The nanobody covered a mixed surface on its target, a protein adenylyltransferase: a helix bearing exposed phenylalanines and glutamates, neighbouring strands carrying aspartates, and flanking loops with several basic side chains.

Target sequence: MEDMNKIIKILEEHMEELKKKYHVKELRLFGSFVRGEQRKKSDVDVLVEFEQPIGFFKFLELEEYLSKLLGIRVDLVSKKALKPRIGKHILKEAVRI

Starting nanobody sequence: QVQLVESGGGLVQAGGSLRLSCAASGRIDNIYAQGWFRQAPGKEREFVAAIKLRRGIPYYADSVKGRFTISRDNAKNTVYLQMNSLKPEDTAVYYCAARERPYSLKPPKTLIYWGQGTQVTVSS

Predicted starting complex, target first:
């Protein structure tokens, strides 16, 4: 909970840059940090939706940028890449930034 | 430090199928994504498909979605690209790629390893 609130604050502070540089429409957190089950080495799971396609290399660049920004390794997942069944489960637990 | 070995390329008629394999070996502990890129003569290397190893989520270029399927065998550290409904425009050298997770959260120097490539030729 405390770790999740810190992550949310940092992402909120940088949201305008993410929208401009990476065409981010929306970010959500999911996974172990949302459930309070994170370990010391846990990745932060981030779900992203884009306003427009950005290409796979730019997607990886965004993942690295988020990792640097948070000081924690980020596992970035594109909403468009999720299968409907698994995506439904992730969206139910996900916390919107 | 990481070696990628591709196989499965060849000549096939339009509408046909091929399956590419990419075995990873060496210092693979920090590899978290593997995928395929392709380069046709006179064109830039373009993304085809990738899979992130932790959750097994595949990513596809729009031009191959629905025709190509990426999968992996964790025990063999091998990624496959099943290519169906092949078209002459799929003709290219296909390169396996693997992406390393950064050791540091500072900008990394090198995160991507490449195979030597395998030729896929689709005749009309």
């Amino acid at each position: 909970m405390e770790d999740m609130n810190k992550i949310i604050k940092i992402l909120e502070e940088h949201m305008e840059e993410l929208k401009k540089k990476y065409h981010v429409k929306e970010l959500r957190l999911f996974g172990s940090f949302v459930r309070g089950e994170q370990r010391k080495k846990s990745d932060v799971d981030v779900l992203v939706e884009f306003e427009q396609p950005i290409g796979f290399f730019k997607f990886l660049e965004l993942e690295e940028y988020l990792s640097k920004l948070l000081g924690i390794r980020v596992d970035l997942v594109s909403k468009k890449a999720l299968k409907p069944r698994i995506g439904k489960h992730i969206l139910k637990e996900a916390v919107r930034i | 430090q990481v070696q990628l070995v591709e196989s499965g390329g060849g000549l096939v008629q339009a509408g046909g199928s091929l399956r590419l394999s990419c075995a990873a070996s060496g210092r693979i502990d920090n590899i978290y994504a593997q995928g395929w890129f392709r380069q046709a003569p006179g064109k830039e290397r373009e993304f085809v498909a990738a899979i992130k190893l932790r959750r097994g989520i595949p990513y596809y270029a729009d031009s191959v979605k629905g025709r190509f399927t990426i999968s992996r065998d964790n025990a063999k550290n091998t990624v496959y690209l099943q290519m169906n409904s092949l078209k002459p425009e799929d003709t290219a050298v296909y390169y396996c790629a693997a992406r390393e997770r950064p050791y540091s959260l500072k900008p990394p120097k090198t995160l991507i390893y490449w195979g030597q490539g395998t030729q896929v030729t689709v005749s009309s």

All structures and changes in binding came from computed predictions of each variant's interface, not from measurement. Numbering is sequential along each chain and follows no antibody scheme.

In the starting design, which served as the first lead, framework residues lay against target Phe56 and Phe57. CDR2 reached from Phe56 to the target's Asp43, Asp45 and Asp75, CDR1 met its Glu63, and CDR3 ran along the helix to its Arg73.

The design p.Tyr32Arg + p.Arg55Met + p.Tyr59Trp ranked lower than the start. In CDR1, Arg32 exchanged a hydrogen bond to target Glu63 for a salt bridge with Asp43. In CDR2, Met55 lay against target Val77, abandoning Phe30 and the salt bridges to Asp45 and Asp75, while Trp59 lost target Ala81. Any of these losses could have contributed.

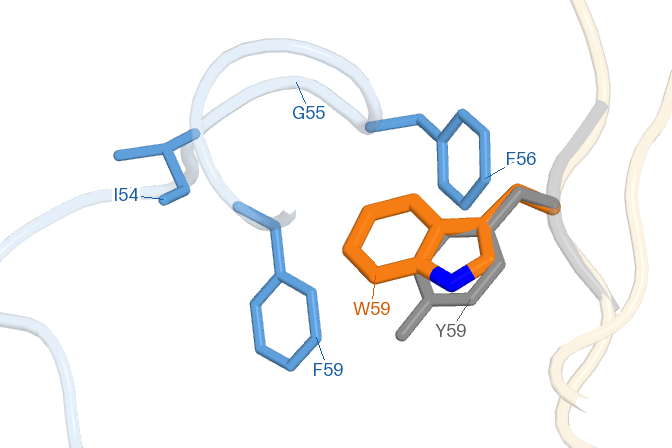
The p.Tyr59Trp site near target Phe56 and Phe59, with the old binder laid onto the new pose, the old side chain gray, the new one orange and target residues blue. Dashes in these pictures mark polar contacts in a single prediction; a bond that most other predictions lack is treated as absent in the text.

With p.Arg55Phe + p.Arg99His, the nanobody was a poorer predicted binder. Phe55 rested on target Val77 instead of Phe30 and the aspartates. In CDR3, His99 stayed against target Leu60 but lost the salt bridge to Glu64. Both substitutions removed positive charge near acidic side chains, although their effects could not be separated.

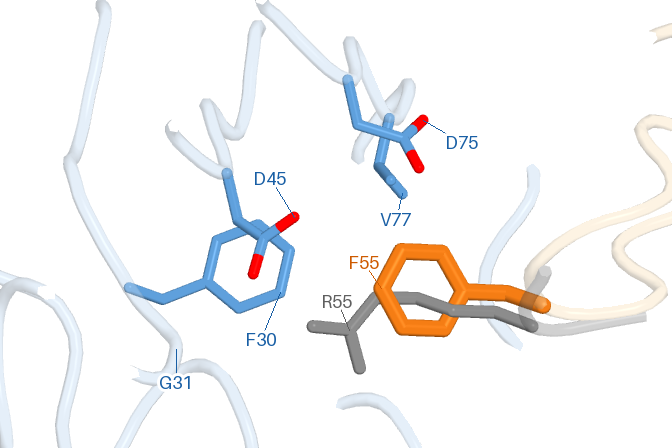
Binder p.Arg55Phe beside target Phe30, Asp45, Asp75 and Val77.

The pair p.Arg99Asn + p.Tyr103Asn ranked about level with the start, which remained the current lead. The short Asn99 lost the bridge to target Glu64 and only grazed Leu60, while CDR3 position 103 stayed at the fringe of target Arg73. That bridge appeared dispensable, though a new hydrogen bond from binder Arg101 to the backbone of target Val74 may have compensated.

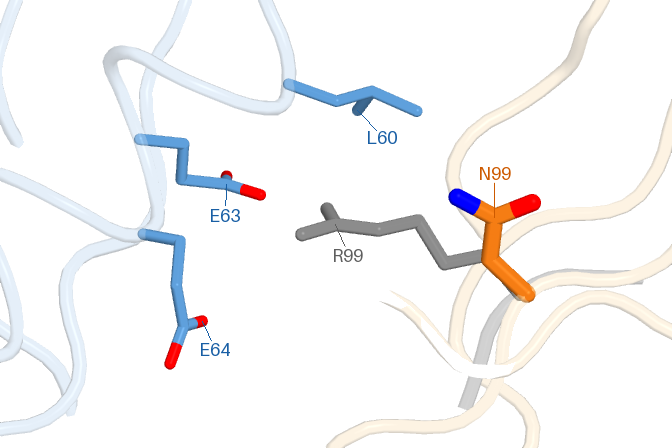
Binder p.Arg99Asn with target Leu60, Glu63 and Glu64.

Combining p.Tyr32Phe + p.Arg99Val + p.Leu105Gly left the ranking essentially unchanged. Lacking a hydroxyl, Phe32 could not hydrogen-bond to target Glu63. Val99 kept only the nonpolar contact with target Leu60, and Gly105 in CDR3 let go of target Gly71. None of the surrendered contacts seemed essential.

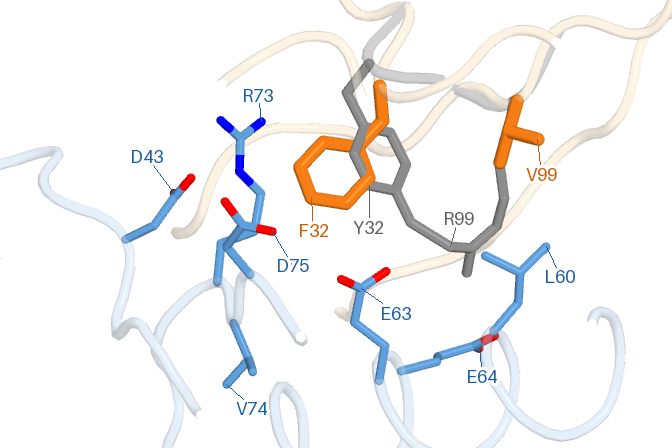
Binder p.Tyr32Phe + p.Arg99Val among target Leu60, Glu63, Glu64 and Arg73.

The design p.Asn30Tyr + p.Arg54Asn was neither a better nor a poorer predicted binder. CDR1 position 30 had no stable partner before or after. In CDR2, Asn54 replaced the arginine's salt bridges to target Asp43, Asp45 and Asp75 with a hydrogen bond to Asp75. A neutral polar contact apparently sufficed, at least with binder Arg55 still alongside.

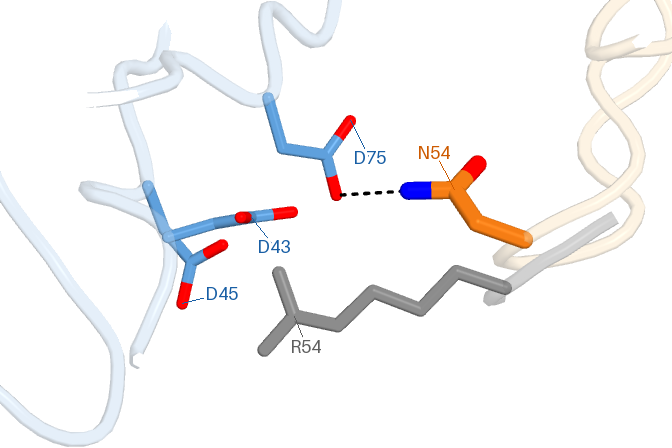
Binder p.Arg54Asn facing target Asp43, Asp45 and Asp75.

The adjacent substitutions p.Arg54Ser + p.Arg55Ile ranked far worse than the start. Ser54 and Ile55 only skimmed the target around Asp75, and the arginines' salt bridges disappeared along with the packing against target Phe30. Removing both charges probably left the aspartate cluster covered but short of partners.

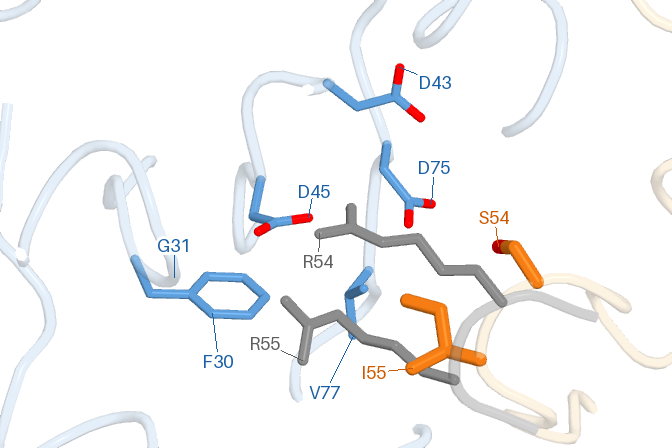
Binder p.Arg54Ser + p.Arg55Ile with target Phe30, Asp43, Asp45 and Asp75.

The design p.Tyr32Met + p.Pro58Glu + p.Tyr103Phe ranked higher and became the current lead. In CDR2, where proline had merely brushed target Ala81, Glu58 formed a salt bridge with target Lys83. Met32 gave up the hydrogen bond to target Glu63, and Phe103 remained peripheral. Elsewhere, binder Thr110 gained hydrogen bonds to target Glu64, while binder Arg55 lost its bridge to Asp75. The new charge pair was a plausible contributor, but was not tested alone.

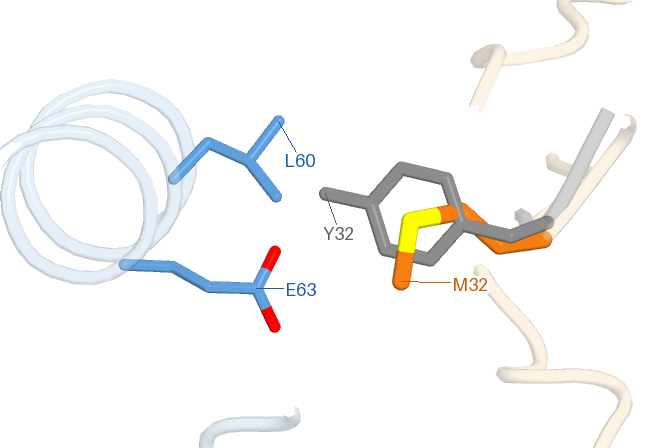
Binder p.Tyr32Met near target Leu60 and Glu63.

Made on this new lead, p.Lys52Tyr + p.Glu58Tyr gave a far poorer predicted binder. Lys52 in CDR2 had bridged target Glu63 and Asp75 and hydrogen-bonded to the Leu76 backbone, whereas tyrosine offered only a hydrogen bond to Asp75. Tyr58 leaned on target Lys83 without pairing its charge, and binder Lys65 came close to the like-charged target Lys80. Poorer charge matching was the likely cost.

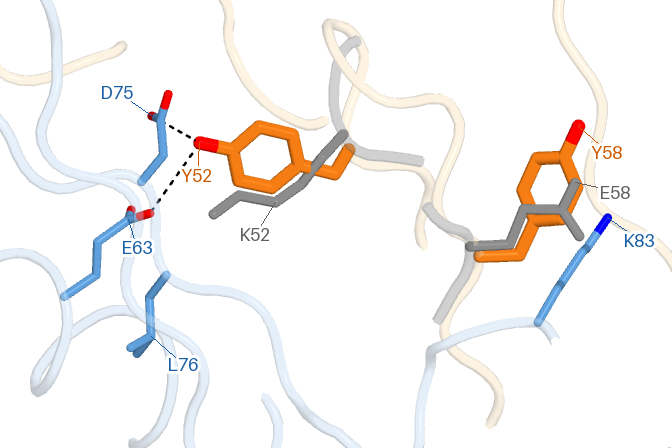
Binder p.Lys52Tyr + p.Glu58Tyr with target Glu63, Asp75, Leu76 and Lys83.

The combination p.Arg54Ser + p.Arg101Ser + p.Pro108Arg ranked about the same as the current lead and was not kept. Ser54 hydrogen-bonded to target Asp75 in place of salt bridges. In CDR3, Ser101 shed both an attraction to target Asp43 and a repulsion from Arg73, which may have cancelled out, and Arg108 found no lasting partner. Binder Pro102 and Thr110 lost backbone hydrogen bonds without evident net cost.

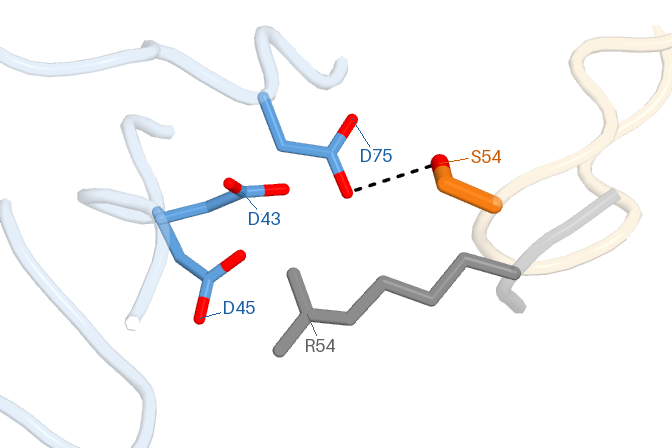
Binder p.Arg54Ser opposite target Asp43, Asp45 and Asp75.

With p.Tyr59Trp + p.Leu105Met, the design ranked far lower. Trp59 still met target Phe56, Phe59 and Ala81 but lacked the tyrosine's hydrogen bond to the Ser78 backbone. Met105 exchanged target Gly71 for Arg73, and binder Lys65 again approached target Lys80. Tyrosine's size and hydroxyl may have suited this site better than the bulkier indole.

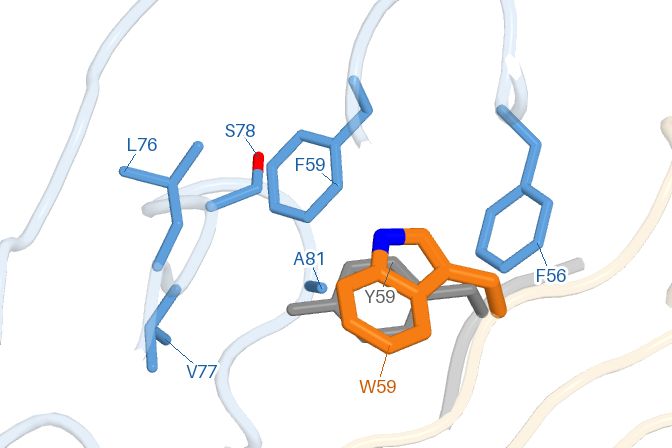
Binder p.Tyr59Trp amid target Phe56, Phe59, Ser78 and Ala81.

The design p.Lys52Thr + p.Tyr59His + p.Arg101Pro was a far poorer predicted binder. It could not be placed reliably on the target, so its new contacts were unknown. It had removed the lysine that paired with target Glu63 and Asp75, the tyrosine that lay on target Phe56 and Phe59, and the arginine that reached target Asp43, perhaps too much support to lose at once.

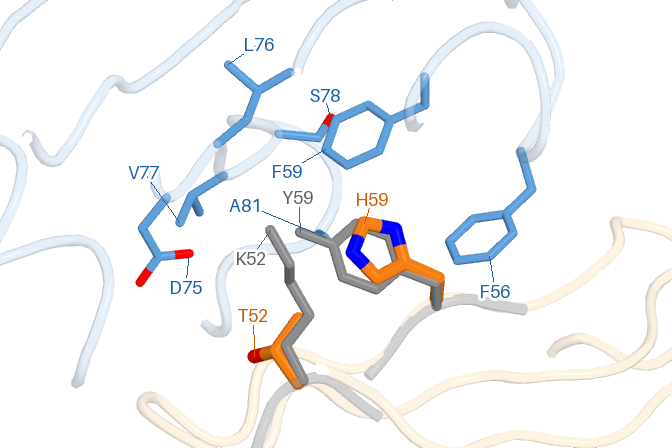
Binder p.Lys52Thr + p.Tyr59His with target Phe56, Phe59, Asp75 and Leu76.

The pair p.Arg55Asn + p.Phe103Tyr ranked worse than the current lead. Asn55 lost both the packing against target Phe30 and the bridge to Asp45, probably for lack of reach and charge. The restored Tyr103 made no consistent contact, and binder Pro102 lost its backbone hydrogen bond to target Arg73.

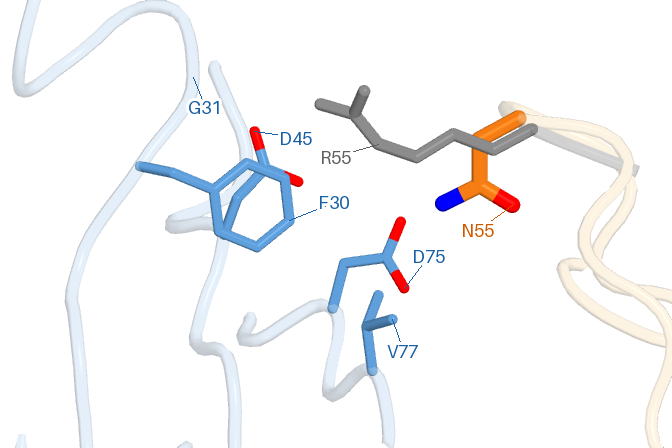
Binder p.Arg55Asn near target Phe30, Asp45, Asp75 and Val77.

Introducing p.Asn30Asp + p.Arg101Met produced a better predicted binder, which became the current lead. Asp30 formed a salt bridge with target Arg73 from a previously idle position. Met101 gave up the bridge to target Asp43, but lay against Ser67 and Arg73 and hydrogen-bonded to the latter through its backbone. Binder Met32 also settled onto target Arg73 and Asp75, and binder Phe103 onto Lys41. Together the substitutions replaced a like charge beside target Arg73 with an opposite one, a likely source of the gain.

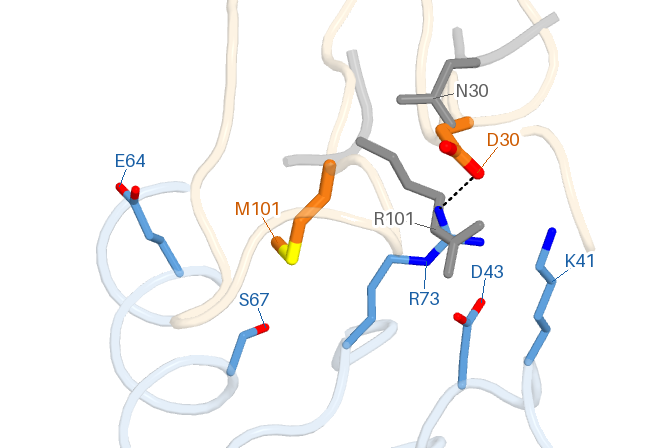
Binder p.Asn30Asp + p.Arg101Met around target Asp43, Ser67 and Arg73.

Against that lead, p.Arg55Tyr + p.Lys109Pro ranked far lower. Tyr55 kept target Phe30 but reduced the Asp45 salt bridge to a hydrogen bond. CDR3 position 109 had hardly touched the target, and proline made no stable contact. However, binder Met101 lost its Ser67 packing and its hydrogen bond to Arg73, and binder Arg54 lost its bridge to Asp75. Proline may have distorted CDR3, or the aromatic ring may have crowded CDR2.

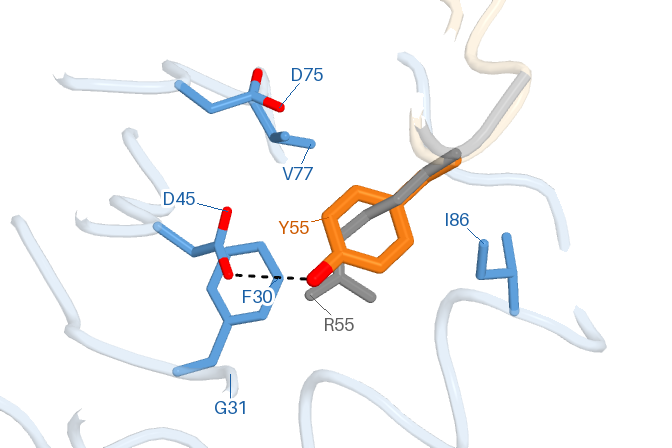
Binder p.Arg55Tyr alongside target Phe30, Asp45 and Asp75.

The design p.Arg55Leu + p.Pro108Ile ranked better and was carried forward as the current lead. Leu55 preserved the packing against target Phe30 without the Asp45 salt bridge. Ile108 kept the proline's contacts with target Ser67 and Gly71 and added Ile72. A charge at binder position 55 was therefore not required here, perhaps because binder Arg54 still served the aspartates and the added nonpolar contact offset any loss.

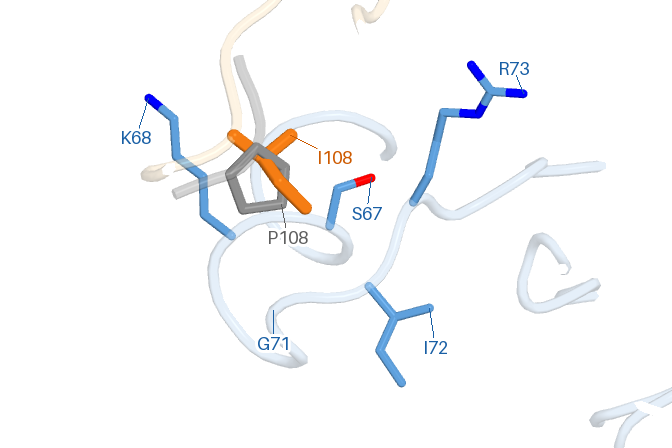
Binder p.Pro108Ile beside target Ser67, Gly71 and Ile72.

The set p.Arg54Lys + p.Glu58Asp + p.Tyr59Phe made a far poorer predicted binder. Lys54 retained a salt bridge only to target Asp45, and the shorter Asp58 no longer reached target Lys83. Phe59 kept the target's phenylalanines but lost Ala81 and the Ser78 backbone hydrogen bond. Each substitution conserved charge or aromatic character, so reach and hydrogen-bonding geometry appeared to matter as well.

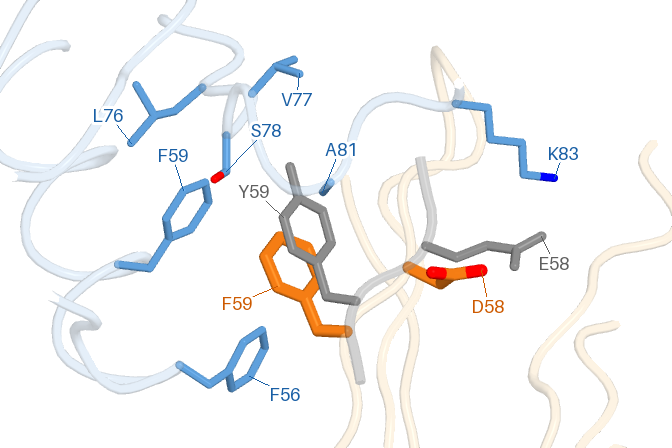
Binder p.Glu58Asp + p.Tyr59Phe with target Phe56, Phe59, Ser78 and Lys83.

With p.Ala50Tyr + p.Lys52His + p.Tyr59Val, the nanobody ranked far worse. No trustworthy arrangement of the complex emerged, leaving only the old contacts as a guide. Tyrosine may have been too large where Ala50 of CDR2 had met target Phe56, while histidine and valine were unlikely to reproduce the lysine's salt bridges or the original tyrosine's broad packing.

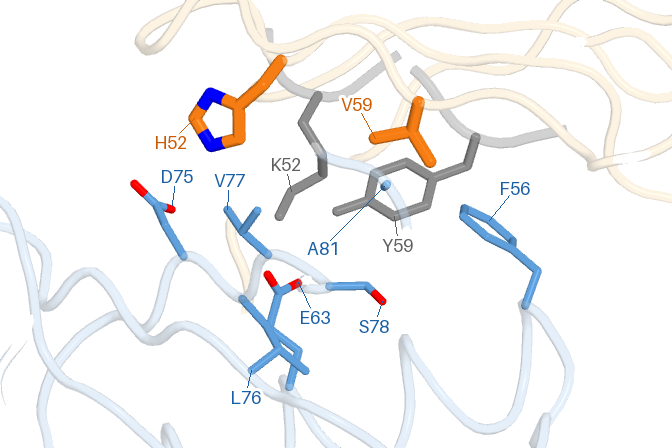
Binder p.Lys52His + p.Tyr59Val near target Phe56, Glu63, Asp75 and Ser78.

The design p.Met101Tyr + p.Lys109Tyr ranked far below the current lead. Tyr101 hydrogen-bonded to target Asp43 and still touched Arg73, but lost Ser67 and the backbone hydrogen bond. Tyr109 found no steady partner. Binder Met32, Phe103 and Ile108 lost their packing against target Arg73, Lys41 and Ser67, respectively, suggesting that the added rings had unsettled the surrounding loops.

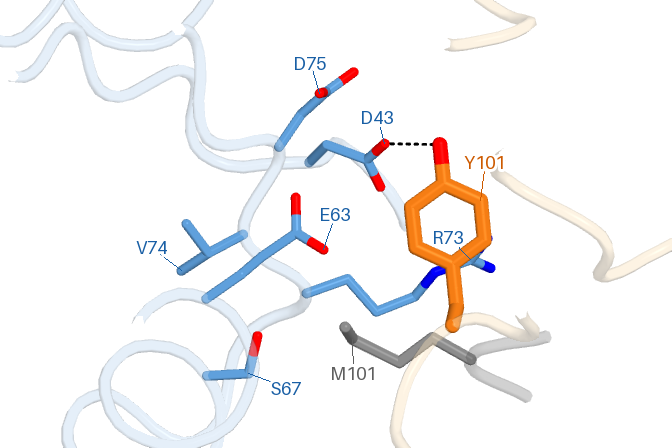
Binder p.Met101Tyr among target Asp43, Ser67 and Arg73.

The best design overall carried p.Asn30Asp + p.Tyr32Met + p.Arg55Leu + p.Pro58Glu + p.Arg101Met + p.Tyr103Phe + p.Pro108Ile. It was a far better predicted binder than the start, and its interface was modelled with confidence.

Final nanobody sequence: QVQLVESGGGLVQAGGSLRLSCAASGRIDDIMAQGWFRQAPGKEREFVAAIKLRLGIEYYADSVKGRFTISRDNAKNTVYLQMNSLKPEDTAVYYCAAREMPFSLKPIKTLIYWGQGTQVTVSS

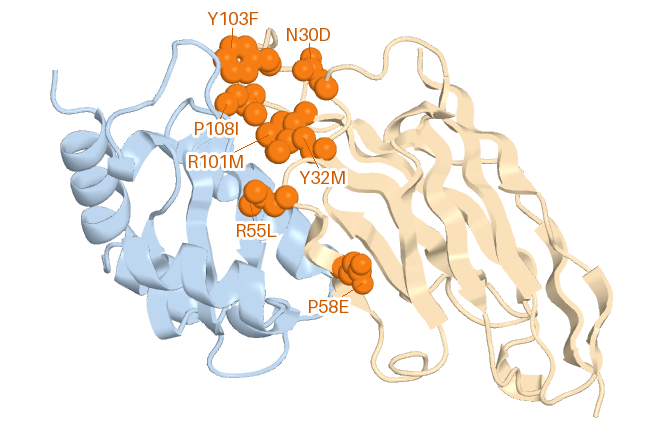
The whole final complex, with the target pale blue, the binder pale orange and side chains that differ from the start as orange spheres.

The predictions favored a binder anchored through CDR2, although substitutions always came in groups, so each position's role remained an inference. The preferred binder had Lys52 between target Glu63 and Asp75, Tyr59 on the target's phenylalanines with a hydrogen bond to the Ser78 backbone, and Glu58 long enough to reach target Lys83. Binder Phe37, Phe47 and Ala50 covered target Phe56 and Phe57. Binder Arg54 paired with the aspartates, and with it present, leucine at position 55 could serve against target Phe30.

Around target Arg73, the predictions favored an acid at binder position 30 and a flexible, uncharged methionine at 101, with nonpolar support at 32, 103 and 108. Binder position 99 tolerated smaller neutral residues. The changes to avoid were those seen only in lower-ranked designs: replacing Lys52 or Tyr59, removing the positive charges at 54 and 55 together, shortening Glu58, placing aromatic rings at 55 or 101, and putting proline or tyrosine at 109.